Q: The target is an integral membrane protein from Oceanospirillales, possibly just one domain of it.

Target sequence: MKRTRFINLERMRKTTPERNVFRAKPGFRAKPLCLALAGVTLASCSDTEEVVVYRNLHDCKLQNPSLQEQCETAYQEALAKAASAAPKYLSRSDCEDEFGANTCISYRSESNIDWFMPAMAGFLFAKALDRPNYYRTQPMFTSYSYHSPMRGHWTTSDGYRYGSVKDRRVTVDPKAFKPKPKVSKTISRGGFGSKVAAKSSWGGSSSKSGGWGG

Starting minibinder: QQQKKEKEKKQMMQLMQNYQETFQRQMNRADEEDDDEDGEEEKAELRQNRKDFMQSMQKYLNQ

Computed backbone of the complex, before any changes:
Amino acid sequence: MKRTRFINLERMRKTTPERNVFRAKPGFRAKPLCLALAGVTLASCSDTEEVVVYRNLHDCKLQNPSLQEQCETAYQEALAKAASAAPKYLSRSDCEDEFGANTCISYRSESNIDWFMPAMAGFLFAKALDRPNYYRTQPMFTSYSYHSPMRGHWTTSDGYRYGSVKDRRVTVDPKAFKPKPKVSKTISRGGFGSKVAAKSSWGGSSSKSGGWGG
Amino acid sequence: QQQKKEKEKKQMMQLMQNYQETFQRQMNRADEEDDDEDGEEEKAELRQNRKDFMQSMQKYLNQ
């Protein structure tokens, strides 16, 4: 384990002192930046919040000893939401190509055809901002595939990518908790990853991914 | 309402079965790959997750 020593000796987090970067916001060096930081930065922030992603029911109950039943209800609801809204594939191999080996489950479509979907990897569980006794939940997914834009990141069923799966807390925006439409058709191999990449490139709210066809 | 509740229970029952297959595949893979302490911890976590999943789904189906 030499990682820490080499990093500290060669490059500290500030060794690219970034004197050009931090001092040199040169296009915008007007001194009013101090005033802008005091008030204006709030106006440019989106509605974000820091939430916990729980890996499983046991994790939720350990971290929330007084909310045992709420964890149970949220877990069950997240599983149902995952079944409804996760991307669906015609074959297990297409699903596992995007999400990793042994990450996909069978799913019986309404047309009585077996499809495949990623298993829920975790779930959001957070108090509602506008309802003090109501808890919000959504399933979260990740990928272990080397080629996936979701690799190592928490991703919603509709393709919004958030923080690392190594972090318990992630910063999300309202899109994380909004209702997700039921998926009624399959997606092509690699199509969900492309959706995730597209949303990340455009700040997550540009043109609809539904324009790709089906 | 009774018909909607029954459909939701059937969906969850199917989901329970499908997840069981995936849990078993994950357990088989963990048994094959790692014999060290990290591998034993992974297997213990998988067993706990499967147990909690099955118990939670059974509670849901009994409501």

A: All structures and binding effects discussed here are computed, not measured.

Q: Does the binder variant with Y19->W, T22->V and R29->H weaken or strengthen association with the target?

A: It is predicted to weaken it greatly, so the starting design remains the template, the design each variant is built on. In the binder's first helix, W19 still lies against target L79, I105 and A119 but lacks tyrosine's hydrogen bond to the target's M120 backbone. V22 keeps its contact with target I105 but loses a hydrogen bond to the C104 backbone. Position 29 is peripheral either way. The lost bonds may explain the drop, though no single mutation can be blamed.

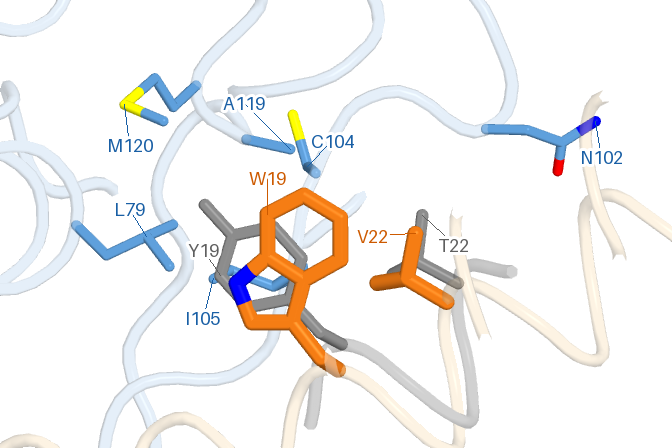
Y19->W and T22->V, with old side chains in gray, new ones in orange, and target L79, C104, I105, A119 and M120 in blue. Only one of the repeated predictions is pictured each time, with dashes for its possible hydrogen bonds; the description keeps to bonds found in a majority of the models.

Q: Tell me whether S56->K affects how the binder binds the target.

A: It seems to: predicted binding weakens sharply. S56, in the binder's second helix, hydrogen-bonds to target E72 and Q76 and rests against Y75. The variant cannot be placed reliably on the target, perhaps because a long lysine doesn't fit where serine makes such short-range bonds.

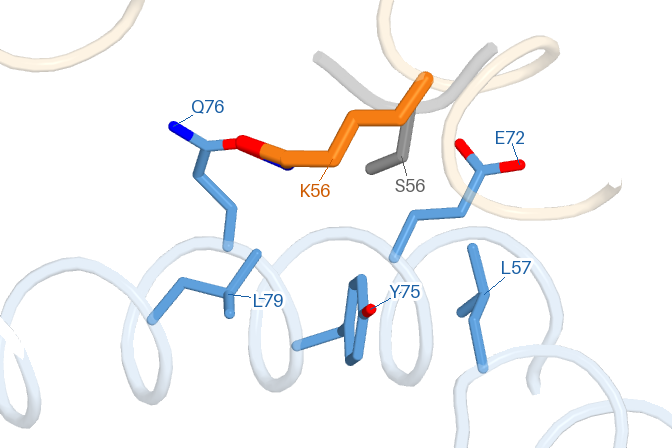
S56->K beside target L57, E72, Y75, Q76 and L79.

Q: Does combining E45->K, N49->L and F53->P hurt binding?

A: Yes, modelled binding suffers badly, and no dependable complex emerges. Along the template's second helix, E45 grazes target N56, N49 hydrogen-bonds to it, and F53 covers target Y75 and L79. Leucine cannot make that bond, and proline removes the aromatic ring and tends to break helices. Any of these could contribute.

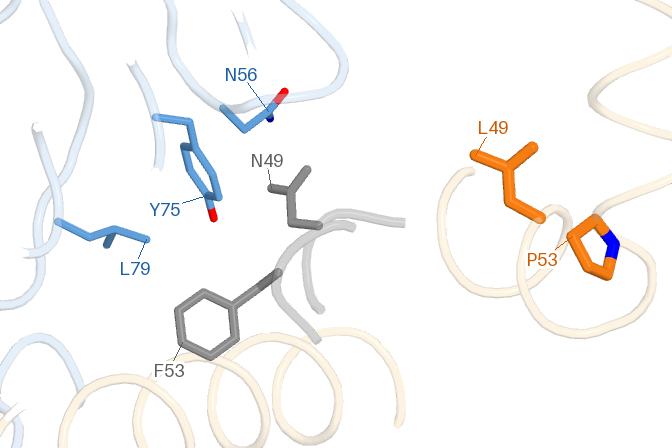
F53->P and N49->L laid onto the template's pose, near target N56, Y75 and L79.

Q: True or false: the N49->S variant binds less tightly than the template does.

A: True, it is predicted to bind less tightly. Serine keeps the hydrogen bond to target N56 but not asparagine's packing against it, and binder L15 and M57 lose touch with target L79. The hydrogen bond alone apparently isn't enough.

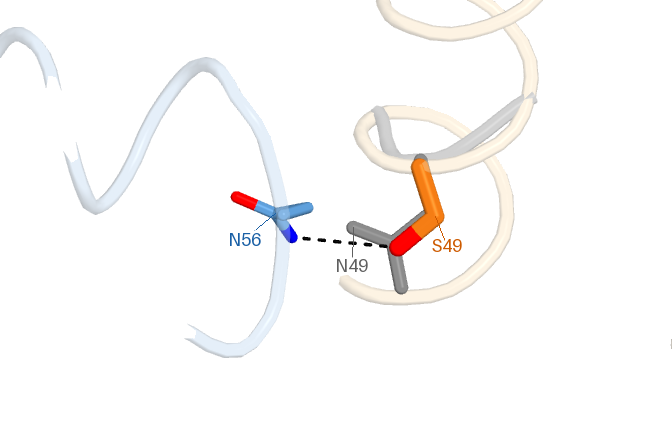
N49->S beside target N56, with the template laid onto the variant's pose.

Q: What's the verdict on L15->F, S56->W and Y60->H?

A: Unfavourable, with far weaker computed binding and no trustworthy placement. In the template, L15 meets target L79 and A83, while S56 and Y60 both engage target Q76. Crowding by tryptophan would fit the lysine result at position 56, but the other mutations may matter too.

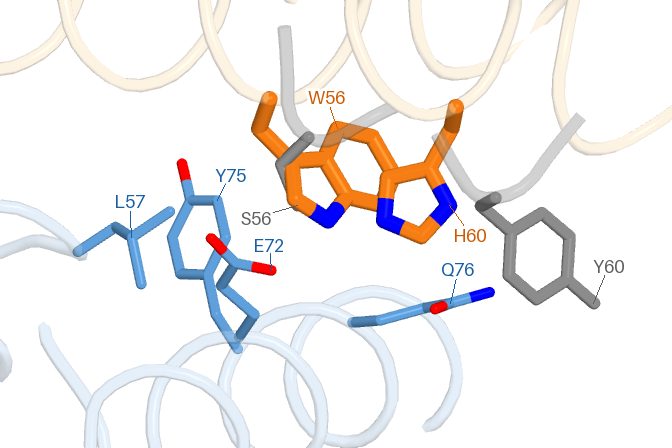
S56->W and Y60->H near target L57, E72, Y75 and Q76.

Q: What does Y19->T do to binding?

A: It greatly weakens predicted binding. Threonine only brushes target L79, giving up the packing with I105 and A119 and the bond to M120. The binder shifts, making some new contacts but losing those with target A80, C104 and R92. Threonine is probably too short to span this hydrophobic patch.

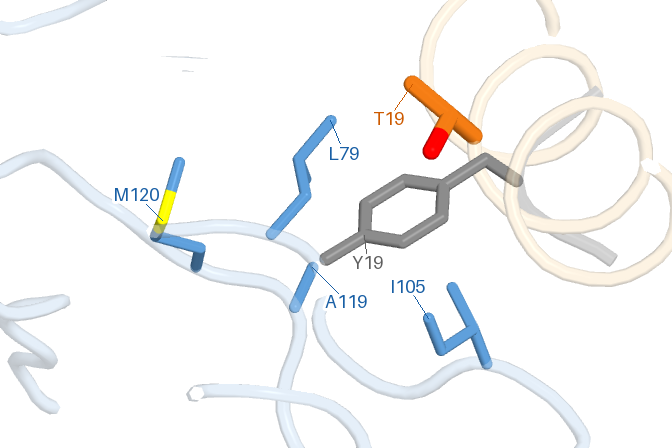
Y19->T among target L79, I105, A119 and M120.

Q: Does Q48->S weaken or strengthen the association?

A: Neither, by the prediction, so the template stays. Shortening this second-helix residue removes its contact with target H58, and binder D52 comes away from target L57. Those contacts appear to contribute little.

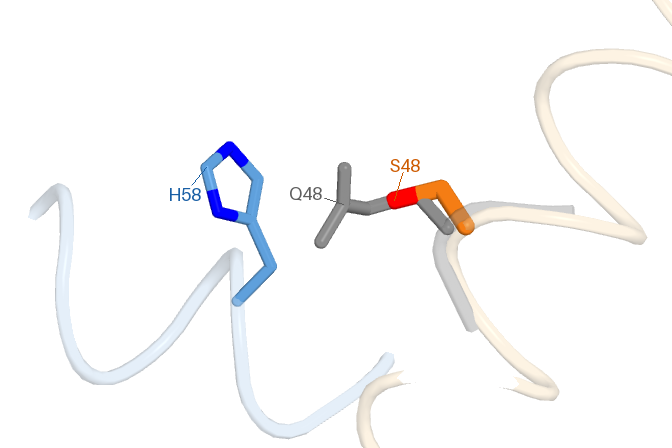
Q48->S beside target H58.

Q: Tell me whether N18->S affects binding.

A: It seems to: modelled binding improves, and this variant becomes the template. Binder position 18 faces a target strand. Serine keeps asparagine's hydrogen bond to the target's S106 backbone, adds one to that residue's side chain, and packs against I105 instead of S106. The smaller polar group may nestle better against the strand.

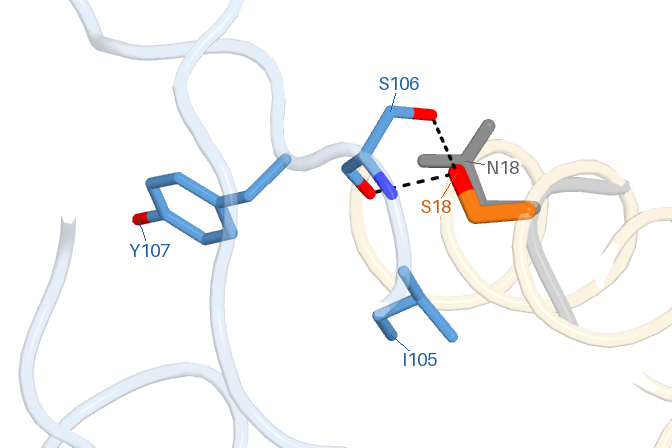
N18->S alongside target I105, S106 and Y107.

Q: Does Y19->F hurt binding?

A: Yes, predicted binding falls steeply, leaving no reliable arrangement of the complex. Phenylalanine lacks only tyrosine's hydroxyl, the group that bonds to the target's M120 backbone. The tryptophan and threonine variants also lack that bond, which suggests it is an important anchor.

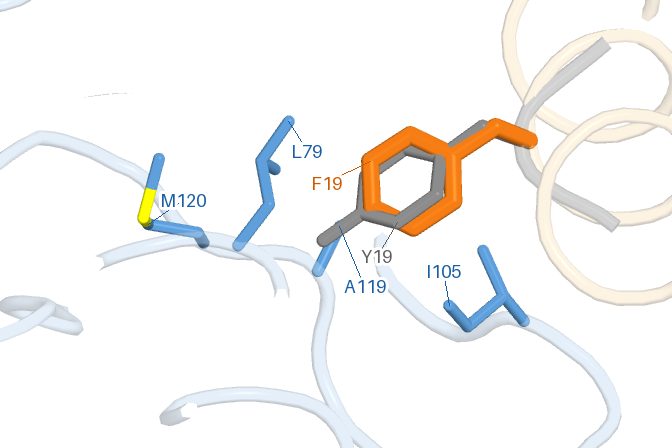
Y19->F among target L79, I105, A119 and M120.

Q: True or false: the variant with Q11->M and R29->Q binds less tightly than the template.

A: False; it is expected to bind more tightly, and both mutations join the template. The old first-helix residues hardly reach the target. Now M11 lies across target A80 and A83, a nonpolar surface suited to methionine, and Q29 hydrogen-bonds to target N102. Either or both could supply the gain.

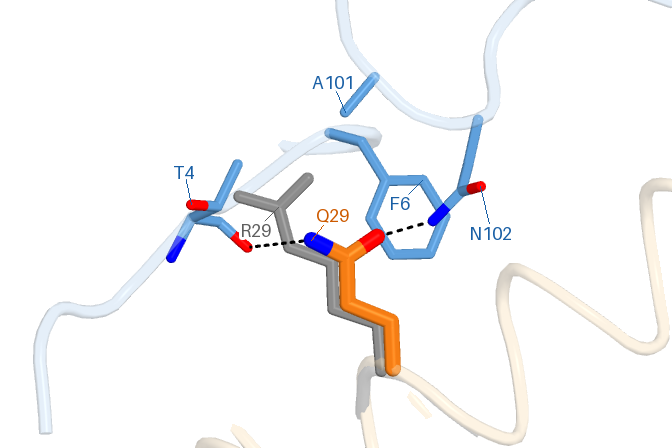
R29->Q near target T4, F6, A101 and N102.

Q: What's the verdict on Y19->I, E41->W and K59->N?

A: Unfavourable, with weaker predicted binding. Of tyrosine's target partners, I19 keeps only I105. In the second helix, W41 gains a contact with target R11, while N59 trades a salt bridge and packing with target E72 for a hydrogen bond. The decline fits the other losses of binder Y19, though the contacts don't establish why this one is milder.

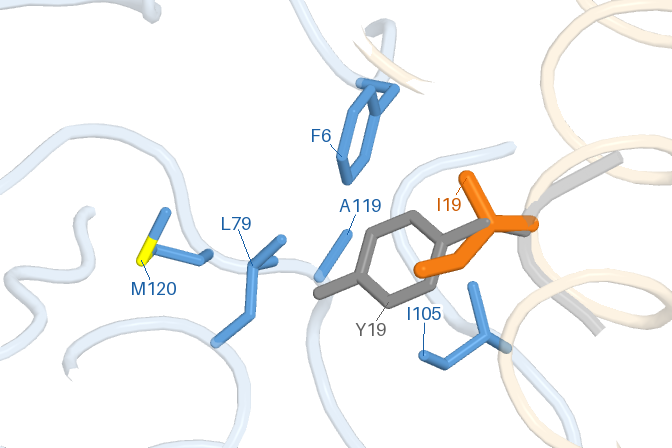
Y19->I with target F6, L79, I105, A119 and M120.

Q: What do D34->S, E42->M and E45->F do to binding?

A: Nothing notable; computed binding holds steady, and the template is unchanged. The binder's loop loses the salt bridge from D34 to target R3. Position 42 has no lasting contact before or after, and F45 leans on target R55, which glutamate only skims. Gains and losses may cancel.

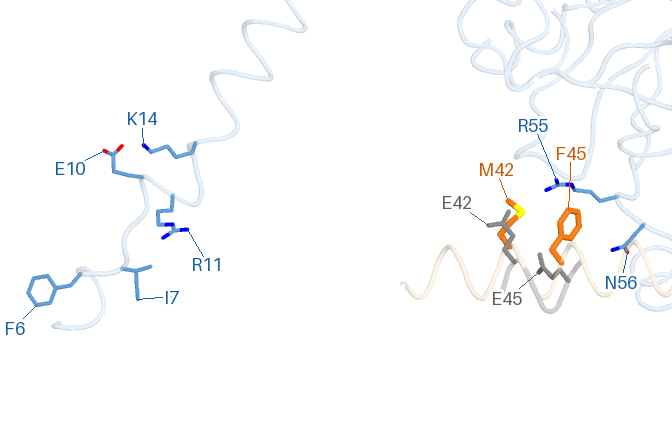
E45->F and E42->M near target F6, I7, E10, R11 and R55.

Q: Does S56->G weaken or strengthen the association?

A: It weakens it greatly in the prediction. Glycine keeps the backbone hydrogen bond to target Q76, but the side-chain bonds to E72 and Q76 and the packing against Y75 vanish, and the binder moves. Glycine can also destabilize a helix. With both larger and smaller replacements faring poorly, serine's size and hydroxyl seem well matched to this site.

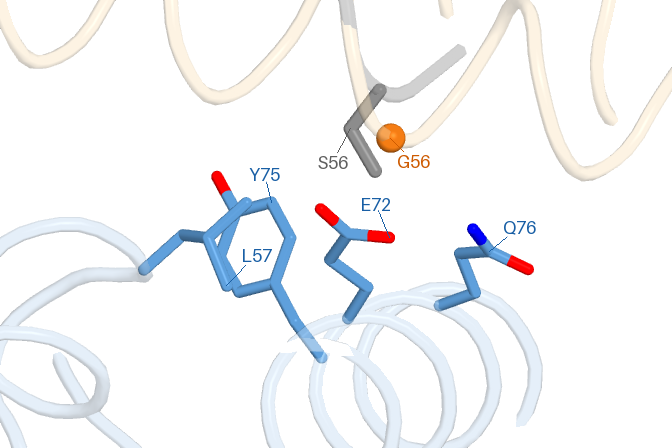
S56->G beside target L57, E72, Y75 and Q76.

Q: Tell me whether F53->W with Y60->L affects binding.

A: It seems to: modelled binding is far weaker. W53 touches target L79 but no longer Y75, and L60 scarcely reaches target Q76, where tyrosine packs. The binder repositions, pulling its Y19 off target L79 and breaking its S56 side-chain bonds. The larger ring may wedge the surfaces apart, but its effect can't be separated from that of Y60->L.

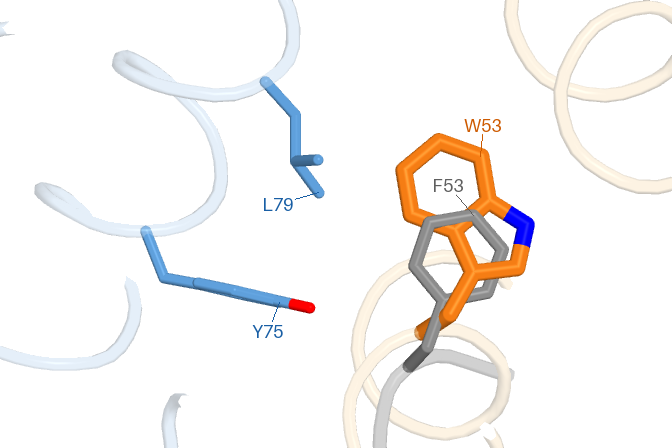
F53->W beside target Y75 and L79.

Q: Do E8->T, M11->F and L15->W hurt binding?

A: Yes, they hurt predicted binding severely. On the first helix, T8 loses a faint contact with target A80, and F11 leaves target A80 and A83 for Y107. W15 adds target L79 and I105 to leucine's contact with A83, but the binder shifts and its Y19 loses its packing with target L79, I105 and A119. The added bulk plausibly displaces the tyrosine.

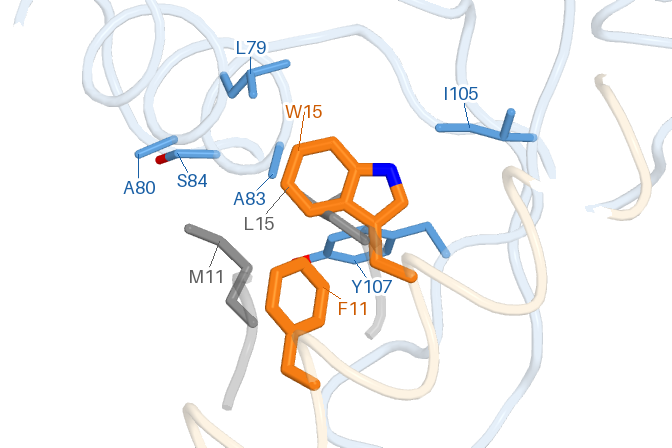
L15->W and M11->F near target L79, A80, A83, I105 and Y107.

Q: True or false: the variant with T22->L, D38->E and E45->F binds less tightly than the template.

A: False; it is predicted to bind more tightly, and all three mutations are kept. L22 gives up the hydrogen bond to the target's C104 backbone but packs against N102 and T103 as well as I105. In the second helix, where D38 has no stable contact, E38 hydrogen-bonds to target N8 and, through its own backbone, to R5, while resting on R5 and I7. F45 settles against target F6, I7, E10 and R55.

Engaging the target's N-terminal segment probably helps. However, E45->F also appears in an earlier neutral variant, where it packs only against target R55, so any benefit seems to depend on the accompanying mutations.

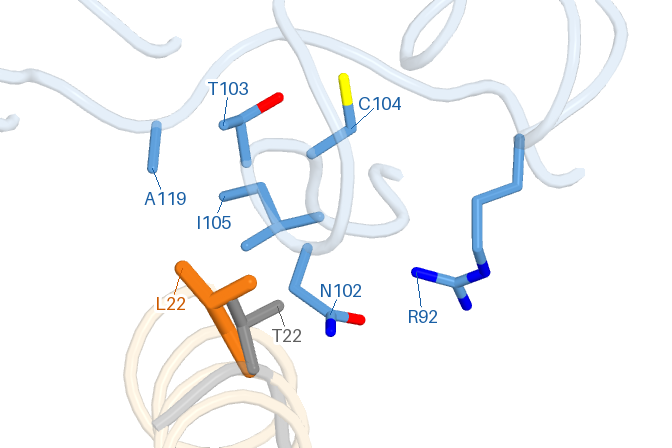
T22->L near target N102, T103, C104 and I105.

Q: Which design comes out best overall?

A: The one carrying Q11->M, N18->S, T22->L, R29->Q, D38->E and E45->F. Its predicted binding is far better than the starting design's, and its interface is modelled with confidence.

Final sequence: QQQKKEKEKKMMMQLMQSYQELFQRQMNQADEEDDDEEGEEEKAFLRQNRKDFMQSMQKYLNQ

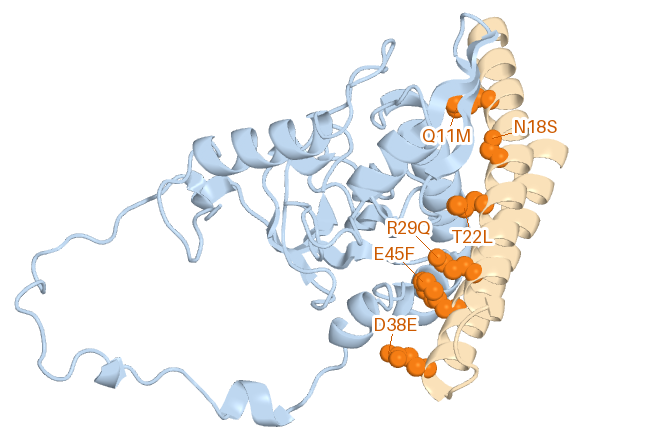
The whole final complex, with the target pale blue, the binder pale orange, and side chains that differ from the start as orange spheres.

Q: What does this target want from a binder?

A: The predictions favour two anchors above all. One is tyrosine at binder position 19, with its ring against target L79, I105 and A119 and its hydroxyl bonded to the M120 backbone. The other is serine at binder position 56, bonded to target E72 and Q76. Single mutations also support serine at 18, facing target S106, and asparagine at 49, facing target N56. Position 48 tolerates trimming to serine.

With less certainty, because the mutations come in groups, the predictions favour nonpolar packing from binder M11, L15, L22 and F53, an aromatic Y60 against target Q76, and a polar Q29 near target N102. They also favour reaching the target's N-terminal segment with binder E38 and F45. In the final complex, binder E33, D36, E41 and E42 form salt bridges with that segment's arginines, so acidic side chains seem to suit it.

They argue against replacing either anchor, even conservatively. Variants with proline or glycine in the second helix's binding face, or bulkier rings at binder positions 11, 15 and 53, also fare poorly. Extra contacts appear worthwhile only when both anchors stay seated.